Side-chain choices in a minibinder against a HicB-like antitoxin

The binder covers a mixed surface on its target, a HicB-like antitoxin domain-containing protein. A helical stretch offers nonpolar side chains among glutamates, a short strand presents a tryptophan and backbone groups available for hydrogen bonding, and neighbouring loops add aromatic and charged residues.

Target sequence: MRTYLFTVVVEEDPFEDGRMAYHAYCPALKGASTWGYTKEEALKNIREVVEMTLESMKEHEEPIPQEPGVEIFTEPRVAVTV

Starting binder sequence: DNNERAMLAFYMKKVFKRLLQKVEEAIEEAKKNGASEEILEELEEVKKEVIEIFEEKYEEFLKSDDPEKVMVRFGKLMSEKRHLMQDAVAAQ

Co-folded model of the target and the binder:
Amino acid sequence: MRTYLFTVVVEEDPFEDGRMAYHAYCPALKGASTWGYTKEEALKNIREVVEMTLESMKEHEEPIPQEPGVEIFTEPRVAVTV
Amino acid sequence: DNNERAMLAFYMKKVFKRLLQKVEEAIEEAKKNGASEEILEELEEVKKEVIEIFEEKYEEFLKSDDPEKVMVRFGKLMSEKRHLMQDAVAAQ
């Protein structure tokens, strides 16, 4: 079992019908994106997305990217154990 | 990158299966609770759209020179449908 930390970017990205939405994604993980009505919802949802992405990477024997050890973060992070 | 495509394909299928299951559960719960015909029609429409979006975007993904872009667009469309489902459920 190992815990990974990823930078999460959150940005405004309205749904096609015009309702306000927030896009959360992890730049280090291709395709790891989710949307929510609020930043908090998007940040909550991105954890599940990252878990699914890491599970897929392990099944396909892809190396999981790692950030450097201890540092001061100015952006949201998500911690996922797999 | 064949491994990358395999990873993204697996993820797309997982997202689709999870959302389809949630929509089907929402329809069953709405029927059990006696929801209006309007609410049931909204949920059935979401189900149809989820299936159609997956079929269209998965085929597009397989042929695309930029599968990550297709995957991100797919994710946004699925998120939109998940929220429509949640709104319909909240309205009953």

The 92-residue binder meets this surface with two helices. Helix 1 lies along the target's helical stretch, around Met52 and Ser56. Helix 3 covers the target's Trp35 and reaches the loop running from Asp13 to Arg19. Binding has not been measured, so every structure and outcome here is a computed prediction.

The H83S mutant ranks worse than the starting design. In helix 3, the binder's His83 rests against the target's Phe15, Tyr37 and Glu41 and forms a hydrogen bond with that glutamate. The serine version yields no reliable bound structure, so its contacts are unknown and the cause of the drop remains open. The change is set aside.

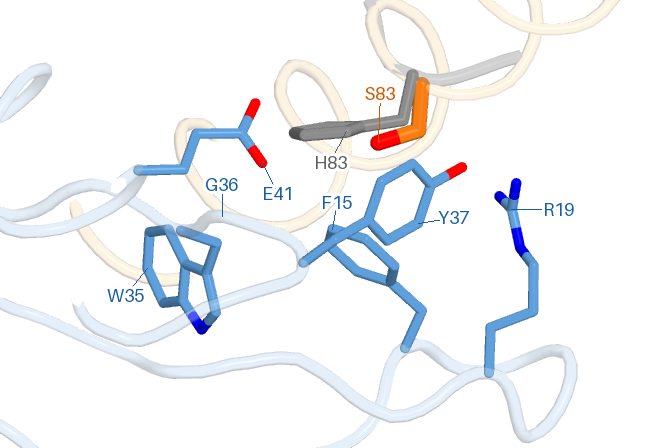
H83S overlaid on the earlier design's pose, with the old side chain gray, the new one orange, and target residues including Phe15, Tyr37 and Glu41 blue. The close-ups each come from a single predicted structure, whose polar contacts are dashed; only those that persist from model to model count as bonds in the text.

With Y11L, in helix 1, the modelled interface improves greatly. The tyrosine lies against the target's Val49 and Met52, whereas leucine sits among its Gly31, Met52 and Thr53. Nearby, binder Leu8 gains contact with target Lys30, although binder Asn3 loses a hydrogen bond to target Glu62. A compact, branched nonpolar side chain probably fits this space better than a large, rigid ring. This mutant becomes the best design so far.

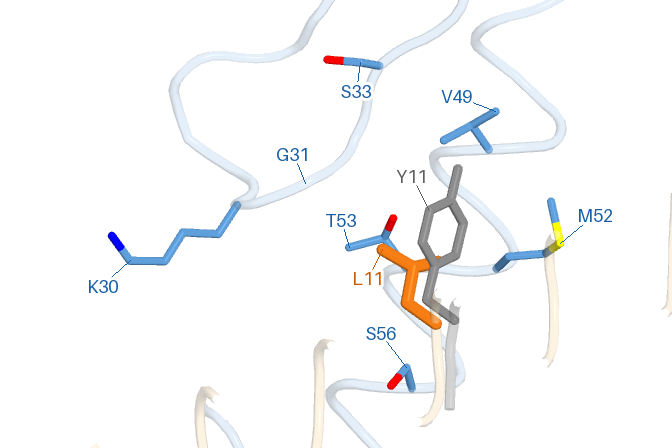
Y11L among target residues Gly31, Val49, Met52 and Thr53.

D1S leaves the ranking about the same. The binder's N-terminal aspartate lies near the target's Glu62, and serine, which only grazes that residue, removes the pairing of like charges. Any repulsion at this loose end of the chain presumably costs little. Asp1 stays in the binder.

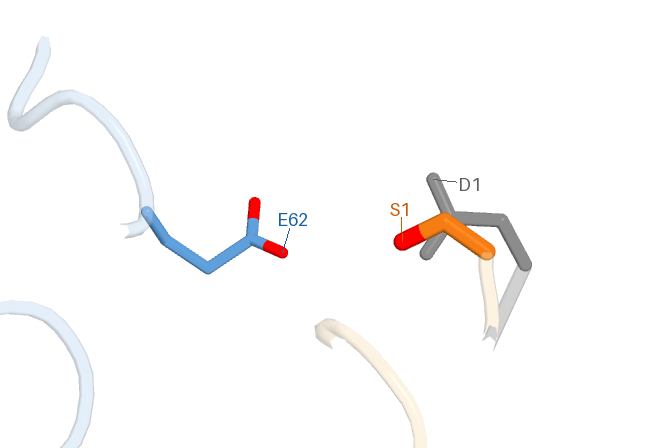
D1S beside the target's Glu62.

L11N ranks lower than the best design so far. Of the leucine's target partners, Gly31, Met52 and Thr53, asparagine keeps only Met52, and the contact of binder Leu8 with target Lys30 also disappears. The two side chains are similar in size, which suggests that the polar amide is poorly suited to a site where it lies against methionine. Leucine is retained.

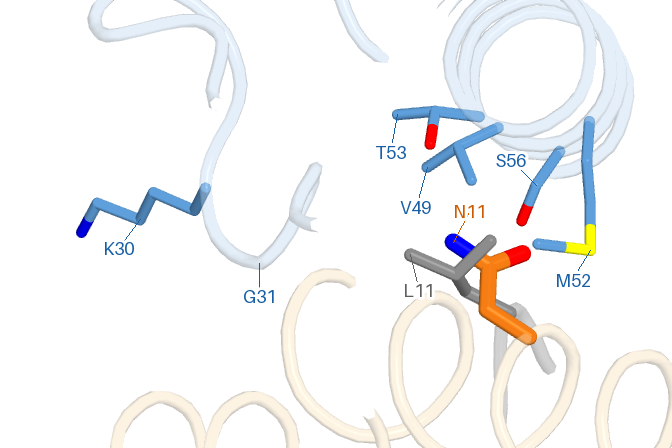
L11N with target residues Lys30, Gly31, Met52 and Thr53.

A6Q makes no appreciable difference to the ranking. Alanine and glutamine at this helix 1 position both touch the target's His60, while binder Met7 loses its own contact with that histidine in the mutant. The longer side chain adds no hydrogen bond to the target, and it is not adopted.

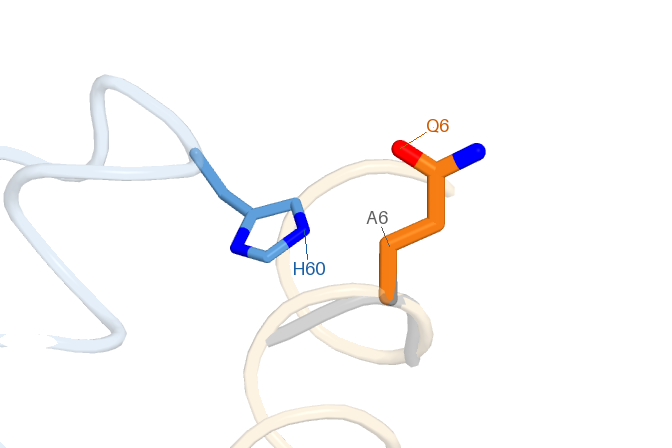
A6Q next to the target's His60.

The modelled interface deteriorates sharply with G75V. Binder Gly75, in helix 3, only brushes the target's Trp35, and valine makes fuller contact with the ring. However, binder Ser79 loses its hydrogen bond to the backbone of that tryptophan, and binder Leu8 and Leu11 lose touch with target Lys30 and Gly31, respectively. The added bulk may wedge the two proteins apart, gaining a local contact at the expense of the wider fit. Glycine stays.

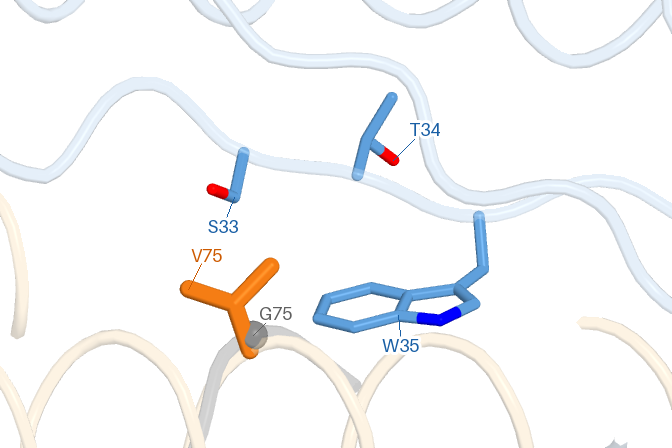
G75V facing target residues Ser33, Thr34 and Trp35.

E80V ranks far lower and is discarded. Binder Glu80, in helix 3, lies against the target's Phe15 and hydrogen bonds to the backbone of its Glu16. Valine preserves the nonpolar contact but has no side-chain group for that bond. Binder His83 also loses packing against the target, despite new contacts between helix 3 and the target's strand. The glutamate probably helps hold the helix against the target's loop.

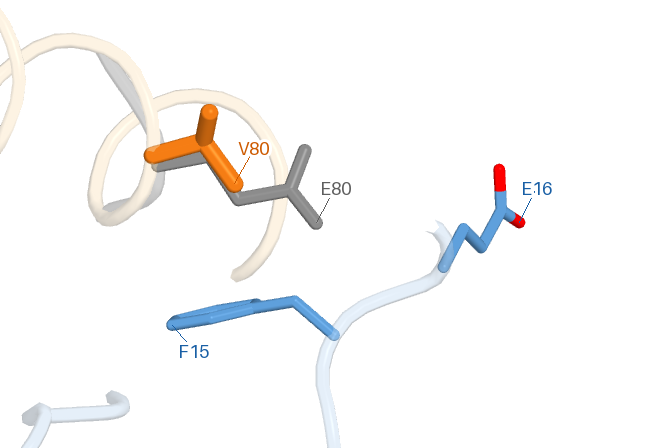
E80V with the target's Phe15 and Glu16.

The F10K mutant ranks about level with the best design so far. Binder Phe10, in helix 1, touches the target's Ser56, Glu59 and His60. Lysine reaches the same residues and forms a salt bridge with the glutamate, while binder Met7 loses contact with the histidine. An aromatic ring seems unnecessary here, but an extra charge pair brings no clear advantage. The change is not kept.

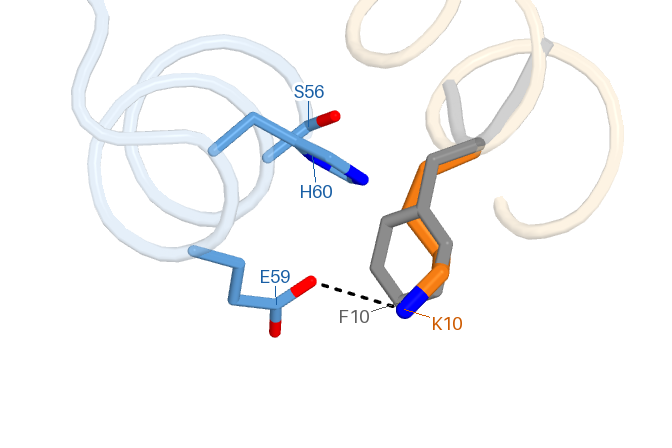
F10K alongside target residues Ser56, Glu59 and His60.

K76Y ranks much worse. From helix 3, binder Lys76 forms a salt bridge with the target's Asp13, hydrogen bonds to the backbone of its Pro14, and lies against its Phe15 and Trp35. The tyrosine mutant cannot be placed on the target with confidence. A plausible reading is that this site needs lysine's combination of a slender hydrocarbon stem and a positive tip. Lysine remains.

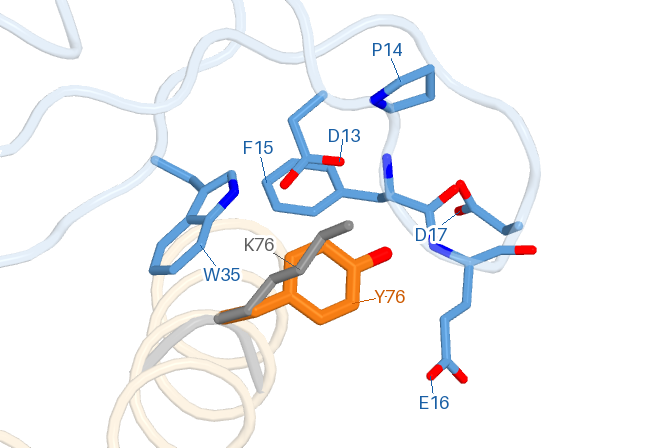
K76Y overlaid on the earlier design's pose, with target residues Asp13, Pro14, Phe15 and Trp35.

H83G ranks higher and joins Y11L in the best design so far. The histidine's packing and its hydrogen bond to target Glu41 give way to a bond from the glycine backbone to target Tyr37. Neighbours also engage: binder Leu84 meets target Arg19, binder Gln86 hydrogen bonds to target Glu41, and binder Asp87 rests on target Tyr37. Removing the side chain may let this end of helix 3 settle differently. Since serine ranks worse, the benefit seems particular to glycine and does not extend to every small residue.

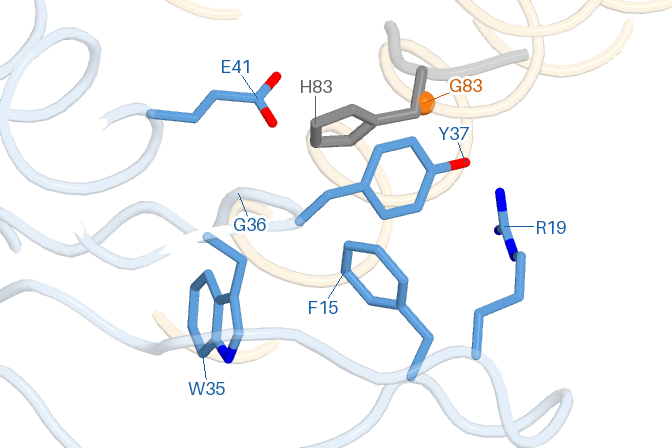
H83G near target residues Phe15, Arg19, Tyr37 and Glu41.

With G75A, the ranking holds roughly steady. Alanine makes only glancing contact with the target's Ser33 and Trp35. Elsewhere, binder Asn3 gains a hydrogen bond to target Glu62, and binder Leu84 loses contact with target Arg19. There appears to be room for a methyl group, though not for valine's branched side chain. Glycine is carried forward.

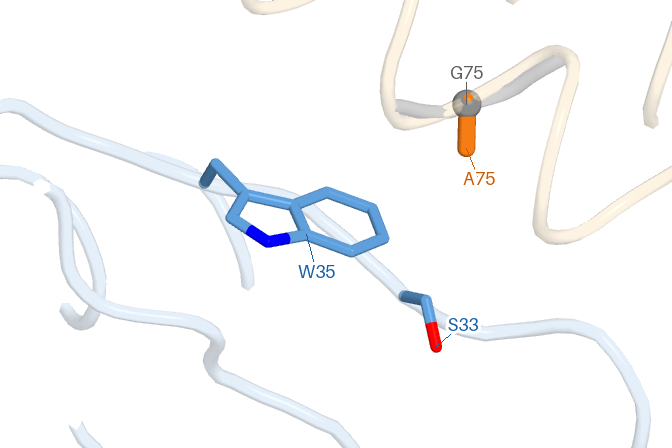
G75A beside the target's Ser33 and Trp35.

L11F makes the modelled interface deteriorate greatly. Phenylalanine keeps leucine's contacts with the target's Met52 and Thr53 and adds its Val49, so the contacts alone do not explain the fall. Both aromatic residues tried here rank far below leucine, suggesting that a ring is the wrong shape for the site, with or without a hydroxyl. Leucine stays.

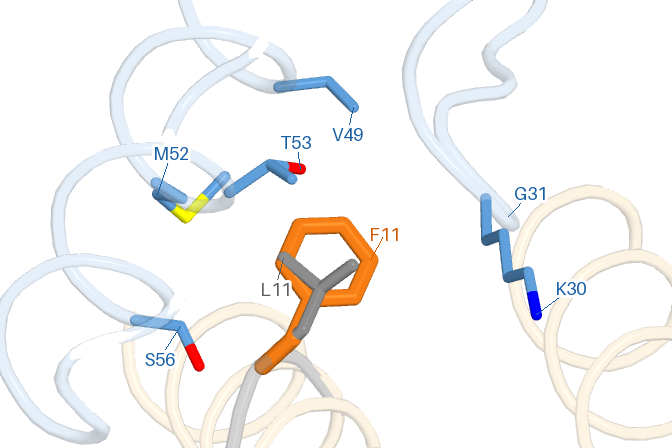
L11F among target residues Val49, Met52 and Thr53.

The E80P mutant ranks far worse and has no dependable binding pose. In the best design so far, binder Glu80 touches target Phe15, bonds to the backbone of target Glu16, and uses its own backbone to bond to target Arg19. Proline, like valine, lacks the polar side chain, and it may also distort helix 3 because it has no backbone amide hydrogen. Glutamate is retained.

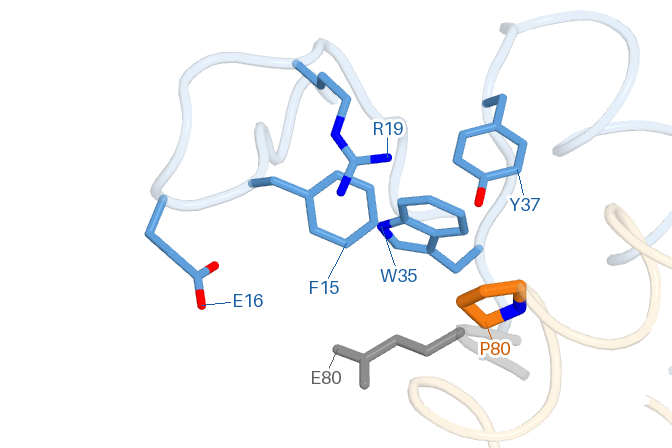
E80P with target residues Phe15, Glu16 and Arg19.

K14R has little effect on the ranking. From helix 1, either side chain lies against the target's Met52 and forms a salt bridge with its Glu55. Arginine adds some packing on that glutamate, but the two long, positive residues apparently do the same job. The binder keeps lysine.

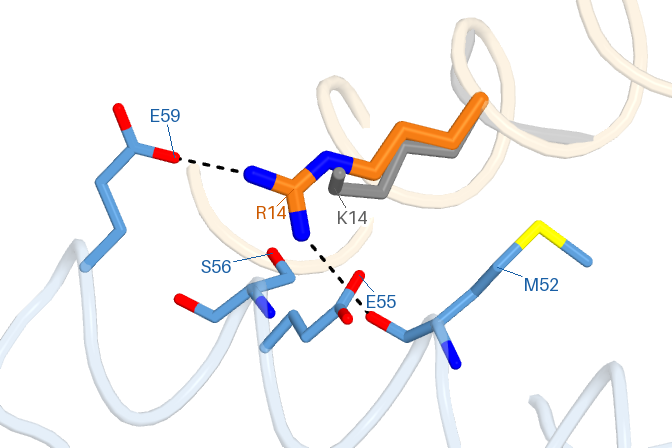
K14R near the target's Met52, Glu55 and Glu59.

The modelled interface is about as good with V15L as without it. Valine and leucine at this helix 1 position both contact the target's Met52, and the extra carbon finds no new partner. Either nonpolar residue seems adequate, and valine remains.

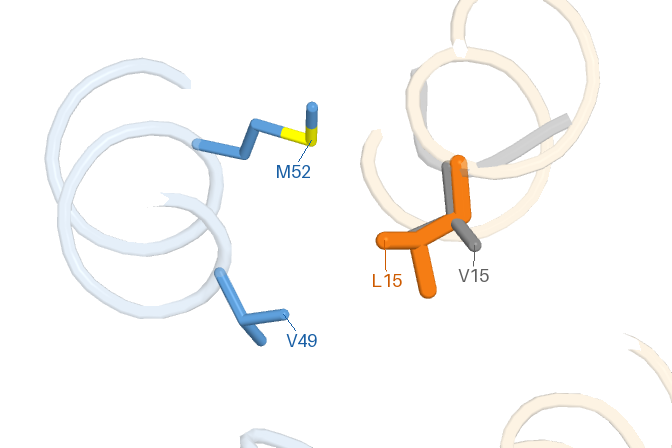
V15L facing the target's Val49 and Met52.

With F10S, the modelled interface improves. Where phenylalanine rests on the target's Ser56, Glu59 and His60, serine forms hydrogen bonds with the first two. Binder Met7 gains contact with target Glu62, and binder Lys14 gains packing against target Glu55 and Ser56. A short polar side chain may satisfy this polar patch while letting its neighbours fit more closely, a combination the longer lysine may not offer as well. The change is carried forward.

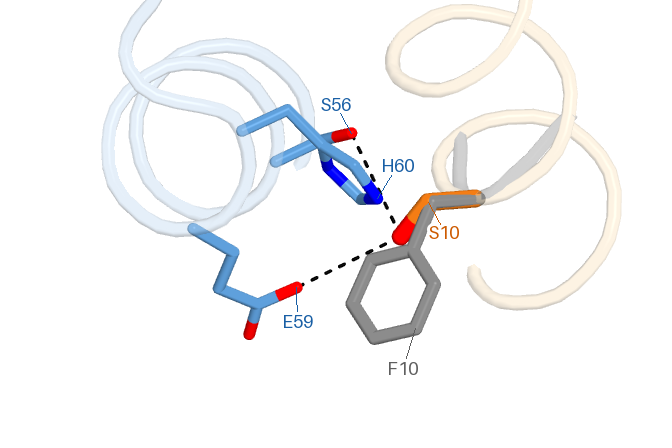
F10S with target residues Ser56, Glu59 and His60.

M71V ranks much the same as the best design so far. In helix 3, both methionine and valine only skim the target's Gly31. Binder Glu68 exchanges a salt bridge with target Lys30 for a hydrogen bond to the backbone of that glycine, apparently an even trade. Methionine is kept.

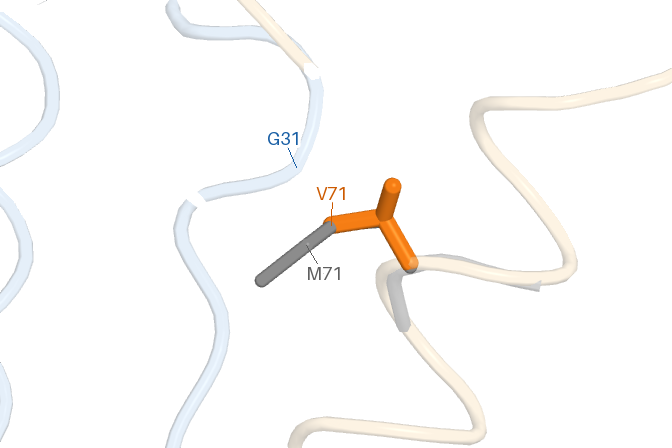
M71V next to the target's Gly31.

The best design overall carries F10S/Y11L/H83G. It ranks far higher than the starting design, and its interface is predicted with confidence.

Final binder sequence: DNNERAMLASLMKKVFKRLLQKVEEAIEEAKKNGASEEILEELEEVKKEVIEIFEEKYEEFLKSDDPEKVMVRFGKLMSEKRGLMQDAVAAQ

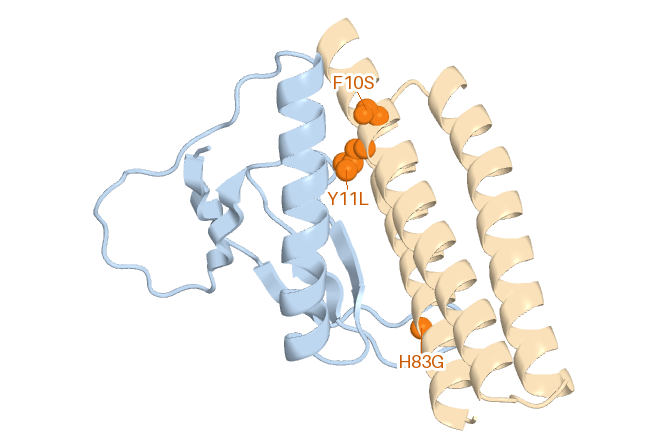
The whole final complex, with the target pale blue, the binder pale orange, and the side chains that differ from the start as orange spheres.

On binder helix 1, the predictions favor a medium-sized aliphatic residue at position 11, with leucine fitting against the target's Gly31, Met52 and Thr53. At position 10 they favor serine, a small hydrogen-bonding partner for the target's Ser56 and Glu59. Around these, the binder's Met7 and Val15 supply packing, while its Lys14, Arg18 and Lys22 pair with target glutamates. The changes tried at binder positions 1, 6, 14 and 15 matter little, as does the one at position 71 in helix 3.

On binder helix 3, the predictions favor Lys76 and Glu80, which both combine packing on the target's Phe15 with polar bonds to the surrounding loop. They also favor leaving space, with glycine or alanine at position 75, opposite the target's Trp35, and glycine at position 83, beside its Tyr37. The binder residues to avoid, by these predictions, are aromatic rings or asparagine at 11, valine at 75, tyrosine at 76, valine or proline at 80, and serine at 83.